# Antibody binding to a Bacillales MazG-like protein

The target is an NTP pyrophosphohydrolase MazG-like domain-containing protein from Bacillales, and the sequence here may be a single domain of it.

Target sequence: MNLGHFQQYVQEFCKEKGFEDVTDEQRYLYLMSEVGEVSDALLKLQFAGEDKKTDIRDNLGHELFDVIWNAVEIANRHDIDLTKSFEEKMKINHGREW

The binder is an antibody Fv, starting from: VH: QVQLVQSGAEVKKPGSSVKVSCKASGDTLRNRLTSWVRQAPGQGLEWMGGIIPFADYANYAPKFQDTVTITADKSTNTVYMEMRSLRSEDTAVYYCASTRLKIYTYEGLDPWGQGTLVTVSS VL: QSALTQPASVSGSPGQSITISCTGTSSNIGKYDFVSWYQQHPGKAPKLMIFDVSNRPSGVSNRFSGSKSGNTASLTISGLQVEDEADYYCSSYNPSTFSVVFGGGTKLTVL

Here is the predicted structure of the unmutated complex.
Amino acid sequence: MNLGHFQQYVQEFCKEKGFEDVTDEQRYLYLMSEVGEVSDALLKLQFAGEDKKTDIRDNLGHELFDVIWNAVEIANRHDIDLTKSFEEKMKINHGREW
Amino acid sequence: QVQLVQSGAEVKKPGSSVKVSCKASGDTLRNRLTSWVRQAPGQGLEWMGGIIPFADYANYAPKFQDTVTITADKSTNTVYMEMRSLRSEDTAVYYCASTRLKIYTYEGLDPWGQGTLVTVSS
Amino acid sequence: QSALTQPASVSGSPGQSITISCTGTSSNIGKYDFVSWYQQHPGKAPKLMIFDVSNRPSGVSNRFSGSKSGNTASLTISGLQVEDEADYYCSSYNPSTFSVVFGGGTKLTVL
């Protein structure tokens, strides 16, 4: 499964569930909420005992997925091909002097 | 493990205002959608509005839009509901309740505060 | 009055199954699967029993189940027990406005 297939899956899911009505402002709020959940999970992991770390990492994985899902929805709304964006960005980065 | 604790009961006169607090412990309200829901004696649940604290974004049911202000203090992990121009019909228990903000699922309102009785009488 | 229509009351005997209906429109129940159900005992805050039409939160008995068809959601309680006697509210969430509506509530009596 590649990034283009995932973009298509998310687009079809949004049409099926009727999420096309969600505005750009609302999508920003959904995205930033998930970023906050990632931050909270990282903080919990920093202070957790070893007996809790597996569950916290599993939750962190789910919150990271939710961030990715939201970013893909924004890309789809604006007709952005993320595979193309990735390829262009990697070309730019390889041309940089570090 | 998140608990919501609300401020105590209030007795108010018609025409005055009330401000009810809802403080979270055990986790932050910053990323959550926190709603206010009222219940008049013997009546059902009525959604008043909600707030997403990290953005100071509040939304209201049309009935309450002109009389209710919902705010958040992120530093104290507290959400407030202020209702102005109180009438006797506003006598009710006022609940806060919270949910995570996700695009593809709605996990429902959980947890709920214990409720705050506001009595409006002359 | 309520955006979502529930029967005012239902009753059943211990051990029976009962179903509480919640009827909305094609713009809420018929559009989104963001339906939740709440149980409320007298003097207590509501308790979440079902979310996303049919999912149970941790700690909720599997005697409680939810479903949806068209514009109508349903809560079914099997193996009815005396402690199930309470008020039950359905609710619909609109993700494009961050708004919530409740049904008018149903009083369940266990006889």
């Amino acid at each position: 499964m590649n990034l283009g297939h995932f973009q298509q899956y998310v687009q079809e899911f949004c049409k099926e569930k009727g999420f096309e009505d969600v505005t750009d402002e609302q999508r920003y709020l959904y995205l930033m909420s998930e970023v906050g959940e990632v931050s909270d999970a990282l903080l919990k992991l920093q202070f957790a005992g070893e007996d809790k770390k597996t569950d916290i990492r599993d939750n962190l994985g789910h919150e990271l997925f939710d961030v990715i899902w939201n970013a893909v929805e924004i890309a789809n709304r604006h007709d952005i091909d993320l595979t193309k964006s990735f390829e262009e960005k990697m070309k730019i980065n390889h041309g940089r002097e570090w | 493990q998140v608990q919501l604790v609300q401020s105590g009961a209030e007795v108010k006169k018609p025409g005055s205002s009330v401000k009810v607090s809802c403080k979270a412990s055990g986790d932050t309200l910053r990323n959550r959608l926190t709603s206010w829901v009222r219940q008049a004696p013997g009546q059902g649940l009525e959604w008043m509005g909600g707030i997403i604290p990290f953005a100071d974004y509040a939304n209201y049911a049309p009935k309450f839009q002109d009389t209710v202000t919902i705010t958040a203090d992120k530093s104290t992990n507290t959400v407030y509901m202020e209702m102005r121009s109180l009438r006797s019909e506003d006598t009710a228990v006022y609940y806060c309740a919270s949910t995570r903000l996700k695009i593809y699922t709605y996990e429902g309102l959980d947890p709920w505060g214990q409720g705050t009785l506001v009595t409006v009488s002359s | 009055q309520s955006a979502l229509t529930q029967p005012a009351s239902v009753s059943g005997s211990p051990g029976q199954s009962i179903t509480i209906s919640c009827t909305g429109t094609s713009s809420n129940i018929g559009k989104y699967d963001f339906v939740s159900w709440y149980q409320q005992h007298p003097g207590k805050a509501p308790k979440l029993m079902i979310f996303d039409v049919s999912n149970r939160p941790s700690g909720v008995s599997n005697r409680f189940s939810g479903s949806k068809s068209g514009n109508t959601a349903s809560l079914t309680i099997s193996g009815l027990q005396v402690e199930d006697e309470a008020d039950y509210y359905c609710s619909s969430y609109n993700p494009s406005t961050f708004s919530v509506v409740f049904g008018g509530g149903t009083k369940l009596t266990v006889l």

The site is mostly helical. Leu29, Tyr30, Met32 and Ser33 offer a packing surface beside the acidic Glu34, Glu63 and Asp66. Phe13, Phe19 and Trp69 form an aromatic patch, while Lys17, Asp21, Asp40 and Lys44 add charges at the edges.

Binder residues carry H: for the heavy chain or L: for the light chain, and target residues have no prefix. Numbering is sequential along each chain. All structures and changes in binding come from computer prediction, with nothing measured at the bench. Each variant is made from, and compared with, the best design so far.

## The surfaces around Leu29 and Asp21

With H:p.Tyr57Met in CDR-H2, computed binding goes down. Methionine rests against Leu29 as the tyrosine does, but H:Leu101 loses touch with that residue and the salt bridge from L:Asp33 to Lys17 disappears. A rigid ring may support this edge better than a flexible chain.

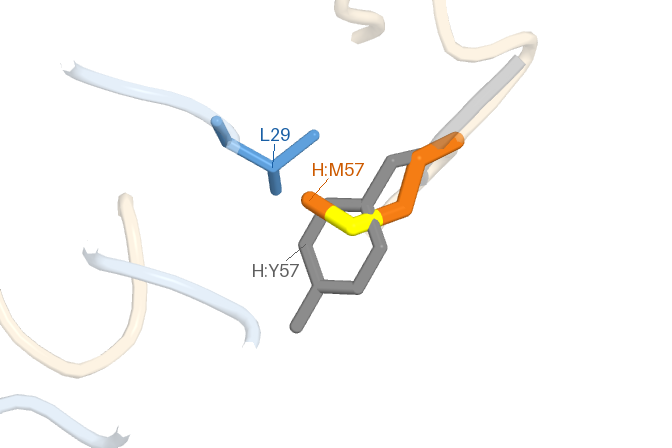
H:p.Tyr57Met beside Leu29, with the old side chain in gray, the new one in orange and the target in blue. These views use one predicted model apiece and draw its polar contacts as dashes; only those that persist from model to model count as bonds in the text.

L:p.Ser96Ala in CDR-L3 sends computed binding up. Alanine keeps the backbone hydrogen bond to Gln26 and the packing against Val22, but gives up contact with Asp21. H:Leu101 also loses its Leu29 contact and its backbone bond to Ser33. The serine hydroxyl seems dispensable, though these losses do not explain the gain. L:Ala96 is carried forward.

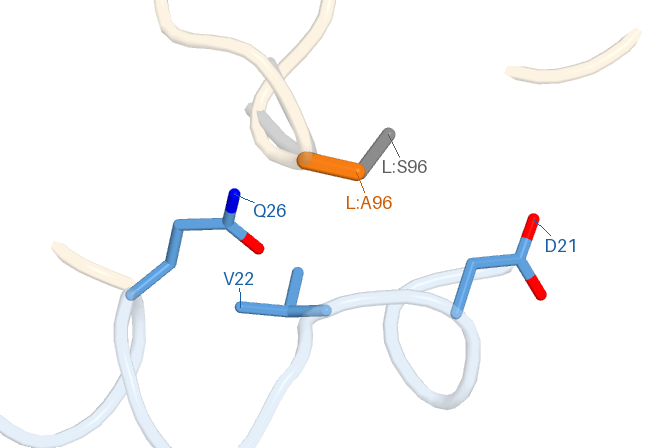
L:p.Ser96Ala with Asp21, Val22 and Gln26.

In CDR-L1, L:p.Tyr32Asn takes computed binding down sharply. In the best design so far, this tyrosine hydrogen-bonds to Asp21. Asparagine may be too short to do the same, but its placement is too uncertain to support a firm explanation.

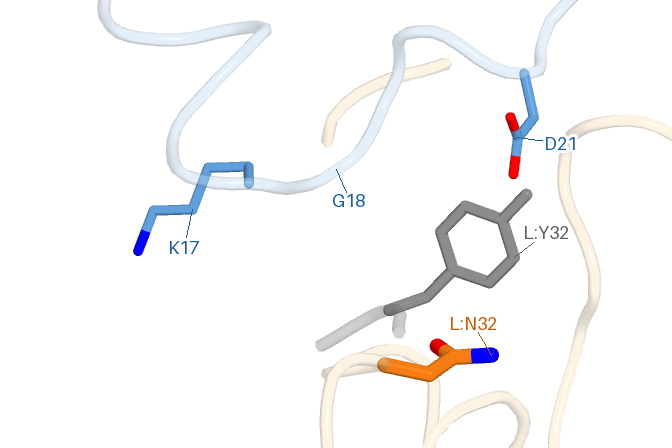
L:p.Tyr32Asn near Lys17, Gly18 and Asp21.

## The acidic centre and its neighbours

H:p.Lys102Arg changes the basic side chain at the middle of CDR-H3, and computed binding goes down. Both residues form salt bridges with Glu34, Glu63 and Asp66, but only lysine also packs against Glu34. Neighbouring H:Tyr104 trades its hold on Asp66 for contact with Phe19. Charge alone appears insufficient: the broad guanidinium group may fit this cluster less well than a compact amine.

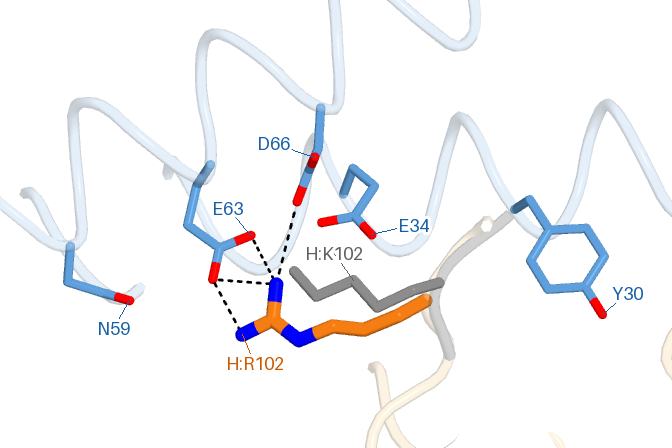
H:p.Lys102Arg among Glu34, Glu63 and Asp66.

When H:p.Phe54Leu in CDR-H2 is paired with H:p.Ile103Thr in CDR-H3, computed binding falls. Phenylalanine covers Leu29, Met32 and Ser33, whereas leucine reaches only Met32. Threonine exchanges isoleucine's contacts with Tyr30 and Glu73 for hydrogen bonds to Glu34 and Asn70 and packing against Trp69. CDR-H1 also loses links to Asp40 and Lys44. The missing ring may outweigh the new polar contacts, but neither replacement is tested alone.

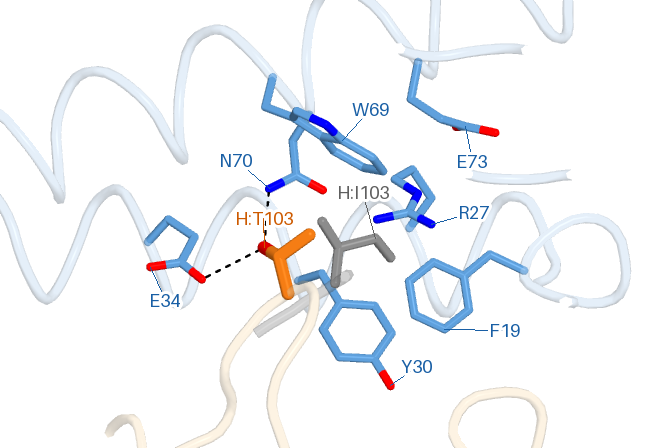
H:p.Ile103Thr with Tyr30, Glu34, Trp69, Asn70 and Glu73.

H:p.Ile103Met leaves computed binding about level. Methionine keeps Tyr30, lets go of Glu73 and reaches Phe19 and Val22. This looks like an even exchange of one set of packing contacts for another, and the replacement is not kept.

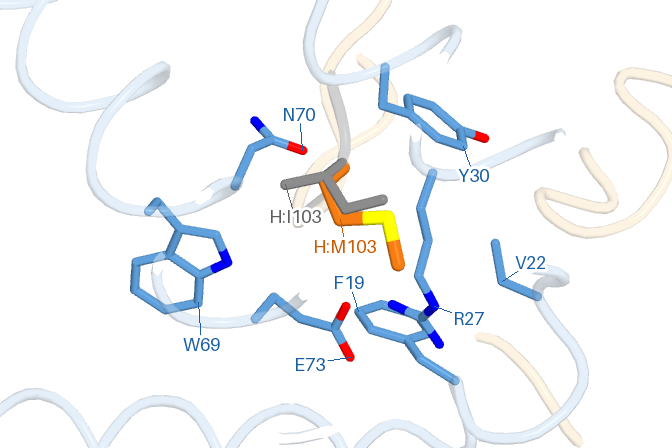
H:p.Ile103Met with Phe19, Val22, Tyr30 and Glu73.

## CDR-H1 and CDR-L3 along the Gln26 to Asp40 helix

After H:p.Thr28Gln in CDR-H1, computed binding is essentially unchanged. Threonine only grazes Asp40, and the longer glutamine does no more. With no new interaction on offer, the best design so far stands.

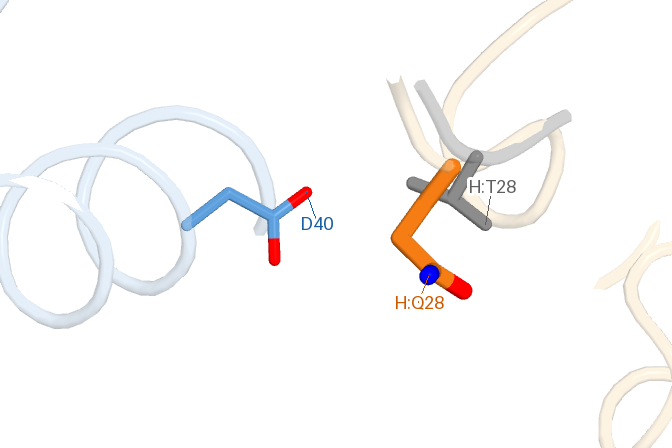
H:p.Thr28Gln beside Asp40.

Combining H:p.Asn31Leu in CDR-H1 with L:p.Phe98Ser in CDR-L3 brings computed binding down. Leucine still lies against Gly36 but lacks asparagine's hydrogen bond to Asp40 and its backbone bond to Ser33. Serine hydrogen-bonds to Gln26, replacing a ring that spreads over Gln26, Leu29 and Tyr30. Either the lost polar contacts or the lost nonpolar cover could be responsible.

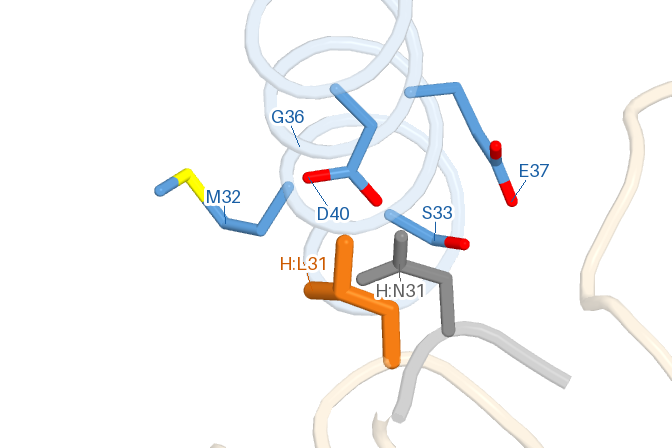
H:p.Asn31Leu with Ser33, Gly36 and Asp40.

L:p.Tyr93Pro, also in CDR-L3, lowers computed binding. The tyrosine hydrogen-bonds to Tyr30, while proline makes no lasting contact with the target, and H:Tyr104 comes away from Asp66. Besides removing the hydroxyl, proline restricts the backbone and may alter the loop's shape.

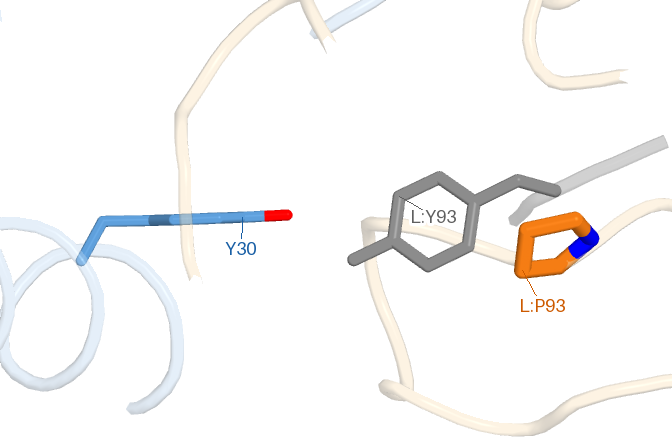
L:p.Tyr93Pro beside Tyr30.

## The aromatic surfaces and charged edges

With H:p.Tyr104Asn in CDR-H3, computed binding goes down. Asparagine still meets Phe13 and Trp69, but the tyrosine's packing and hydrogen bond with Asp66 are gone. That loss may matter in this setting, and a polar amide may be a poor partner for aromatic neighbours.

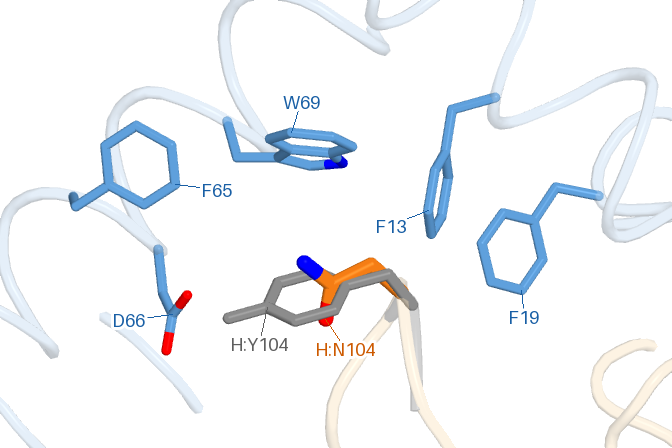
H:p.Tyr104Asn with Phe13, Asp66 and Trp69.

A variant carrying H:p.Asp27Asn in CDR-H1 and H:p.Leu101Ala in CDR-H3 shows a steep drop in computed binding. Neutral asparagine gives up the salt bridge to Lys44, although it also removes a charge close to the similarly acidic Asp40. Alanine makes a backbone hydrogen bond to Ser33 but lacks leucine's packing against Tyr30 and Ser33. H:Phe54 loses Ser33 too, and H:Tyr104 loses Asp66. A gap in the central packing is plausible, but its cost cannot be separated from that of the charge change.

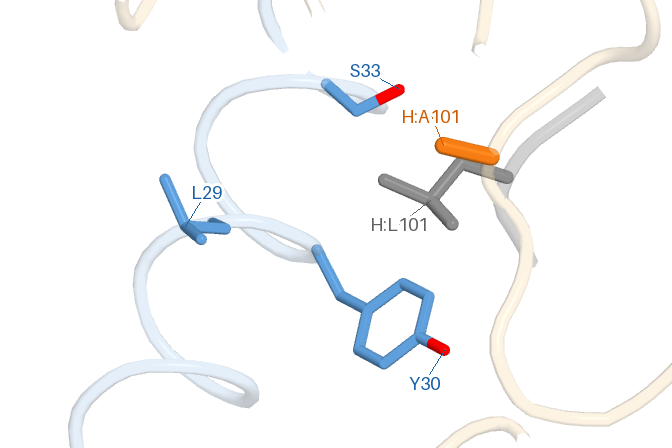
H:p.Leu101Ala with Leu29, Tyr30 and Ser33.

H:p.Tyr104Phe together with L:p.Asp33Val in CDR-L1 drives computed binding far down. Phenylalanine keeps the packing against Phe13, Asp66 and Trp69 and adds Phe65, but has no hydroxyl for Asp66. Valine abandons the salt bridge to Lys17, and CDR-H1 loses links to Asp40 and Lys44. Extra aromatic contact apparently cannot offset these combined polar losses.

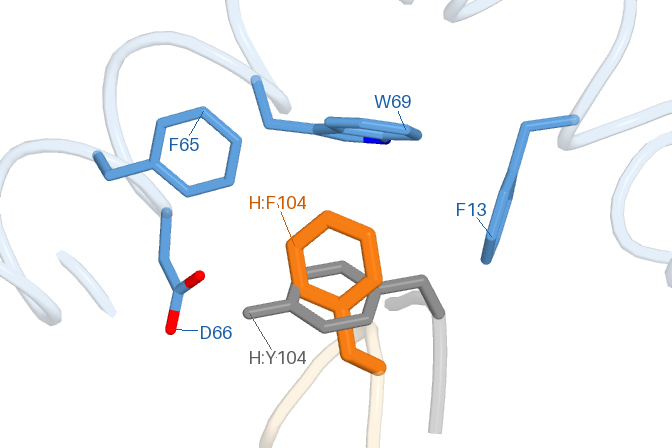
H:p.Tyr104Phe with Phe13, Phe65, Asp66 and Trp69.

For the light-chain pair L:p.Asp33Gln and L:p.Phe98Val, computed binding goes down. Glutamine is polar but uncharged, and does not maintain the contact with Lys17. Valine merely brushes Gln26, Leu29 and Tyr30, where phenylalanine sits snugly. Both losses are credible causes, and neither is isolated.

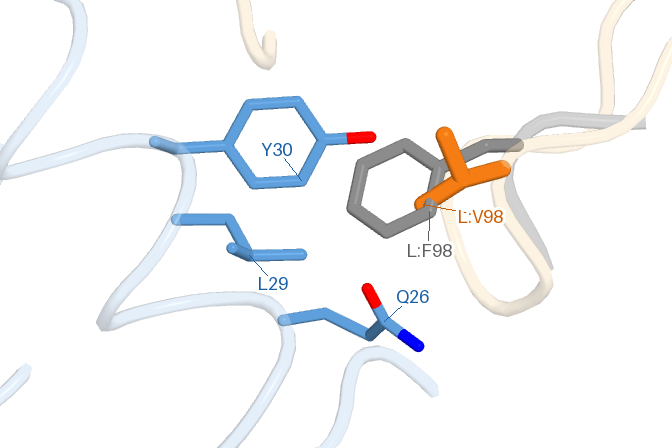
L:p.Phe98Val with Gln26, Leu29 and Tyr30.

## CDR-H3 and the Asp40 edge

With H:p.Ile103Ser, computed binding goes up. In place of isoleucine's packing against Tyr30 and Glu73, serine hydrogen-bonds to Glu34 and Asn70, adds a backbone bond to Glu34 and lies against Trp69. A small hydroxyl side chain seems to satisfy polar groups that isoleucine and methionine leave unused. Threonine makes the same contacts in the earlier pair, which hints that H:p.Phe54Leu is the liability there, though threonine's extra methyl could also count. H:Ser103 joins L:Ala96 in the best design so far.

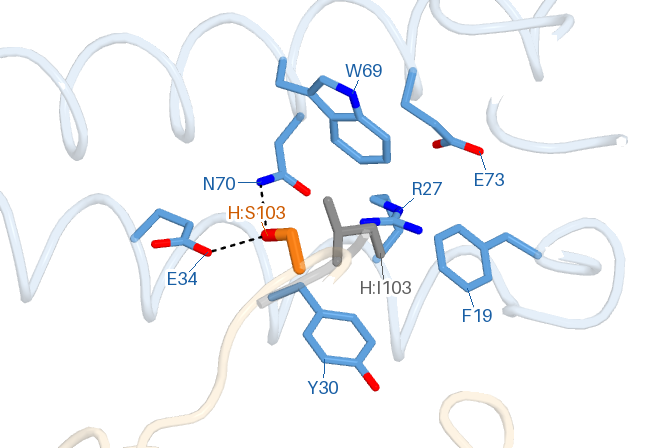
H:p.Ile103Ser with Tyr30, Glu34, Trp69, Asn70 and Glu73.

Introducing H:p.Thr28His and H:p.Tyr104Thr together raises computed binding. Histidine packs against Asp40 and hydrogen-bonds to it, where threonine and glutamine hardly make contact. H:Thr104 keeps Phe13 and Trp69 but gives up Phe19 and Asp66. Asparagine at 104 keeps the same partners and fares worse, so those contacts alone do not explain the result. The histidine, threonine's methyl group or the presence of H:Ser103 could each make the difference. Both replacements are carried forward.

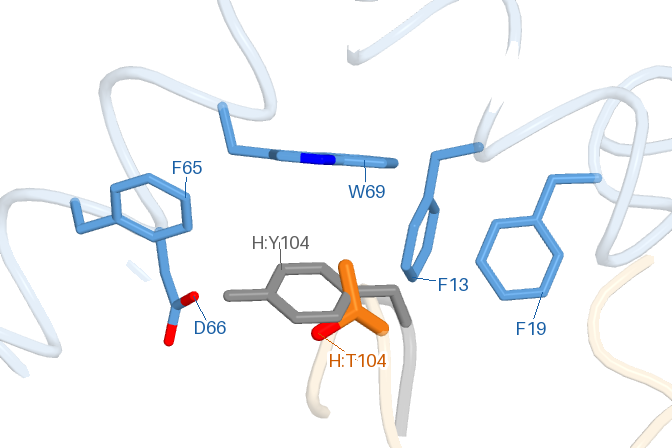
H:p.Tyr104Thr with Phe13, Phe19, Asp66 and Trp69.

H:p.Thr99Val, at the base of CDR-H3, leaves computed binding about where it is. The side chains are similar in shape and neither has a persistent contact with the target, so the hydroxyl probably matters little to the interface. Threonine stays.

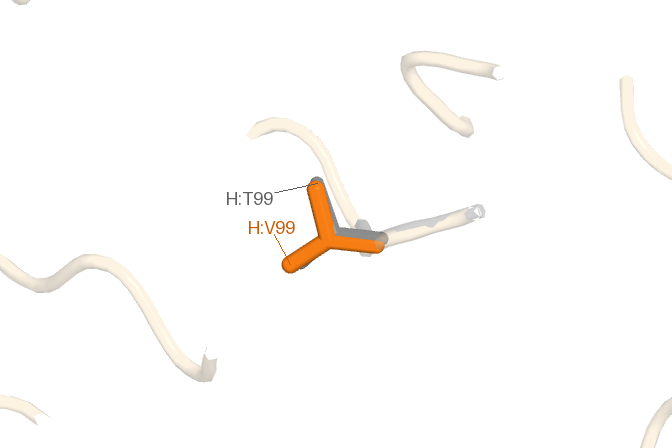
H:p.Thr99Val, with no target residue near enough to be drawn.

## The whole interface

The best design overall carries H:p.Thr28His, H:p.Ile103Ser, H:p.Tyr104Thr and L:p.Ser96Ala. Its computed binding is far above that of the starting design, and its interface is predicted with confidence.

Final sequences: VH: QVQLVQSGAEVKKPGSSVKVSCKASGDHLRNRLTSWVRQAPGQGLEWMGGIIPFADYANYAPKFQDTVTITADKSTNTVYMEMRSLRSEDTAVYYCASTRLKSTTYEGLDPWGQGTLVTVSS VL: QSALTQPASVSGSPGQSITISCTGTSSNIGKYDFVSWYQQHPGKAPKLMIFDVSNRPSGVSNRFSGSKSGNTASLTISGLQVEDEADYYCSSYNPATFSVVFGGGTKLTVL

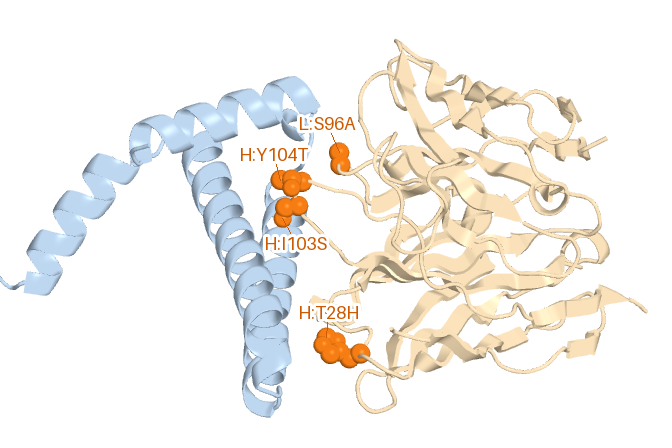
The final complex, with the target in pale blue, the binder in pale orange and the side chains that differ from the start as orange spheres.

## What this target wants from a binder

At the acidic centre, the predictions favor positive charge next to a small hydrogen-bonding residue. H:Arg100 pairs with Glu37 and Glu63, H:Lys102 with Glu34, Glu63 and Asp66, and H:Ser103 bonds to Glu34 and Asn70. Position H:104 meets Phe13 and Trp69 and need not be aromatic, at least as threonine alongside H:His28 and H:Ser103.

From Gln26 to Ser33, the favored designs keep large nonpolar or aromatic side chains: H:Phe54, H:Tyr57, H:Leu101 and L:Phe98. Apart from H:Tyr57, the evidence for these comes from paired replacements. Around them, the models favor matched polar partners, with H:His28 at Asp40, L:Lys31 and L:Tyr32 at Asp21, L:Asp33 at Lys17 and L:Tyr93 at Tyr30. Alanine is preferred to serine at L:96.

The predictions argue most clearly against asparagine at L:32, and also against methionine at H:57, arginine at H:102, asparagine at H:104 and proline at L:93. They likewise disfavor combinations that shrink the nonpolar cover or remove the acidic partners of Lys17 and Lys44.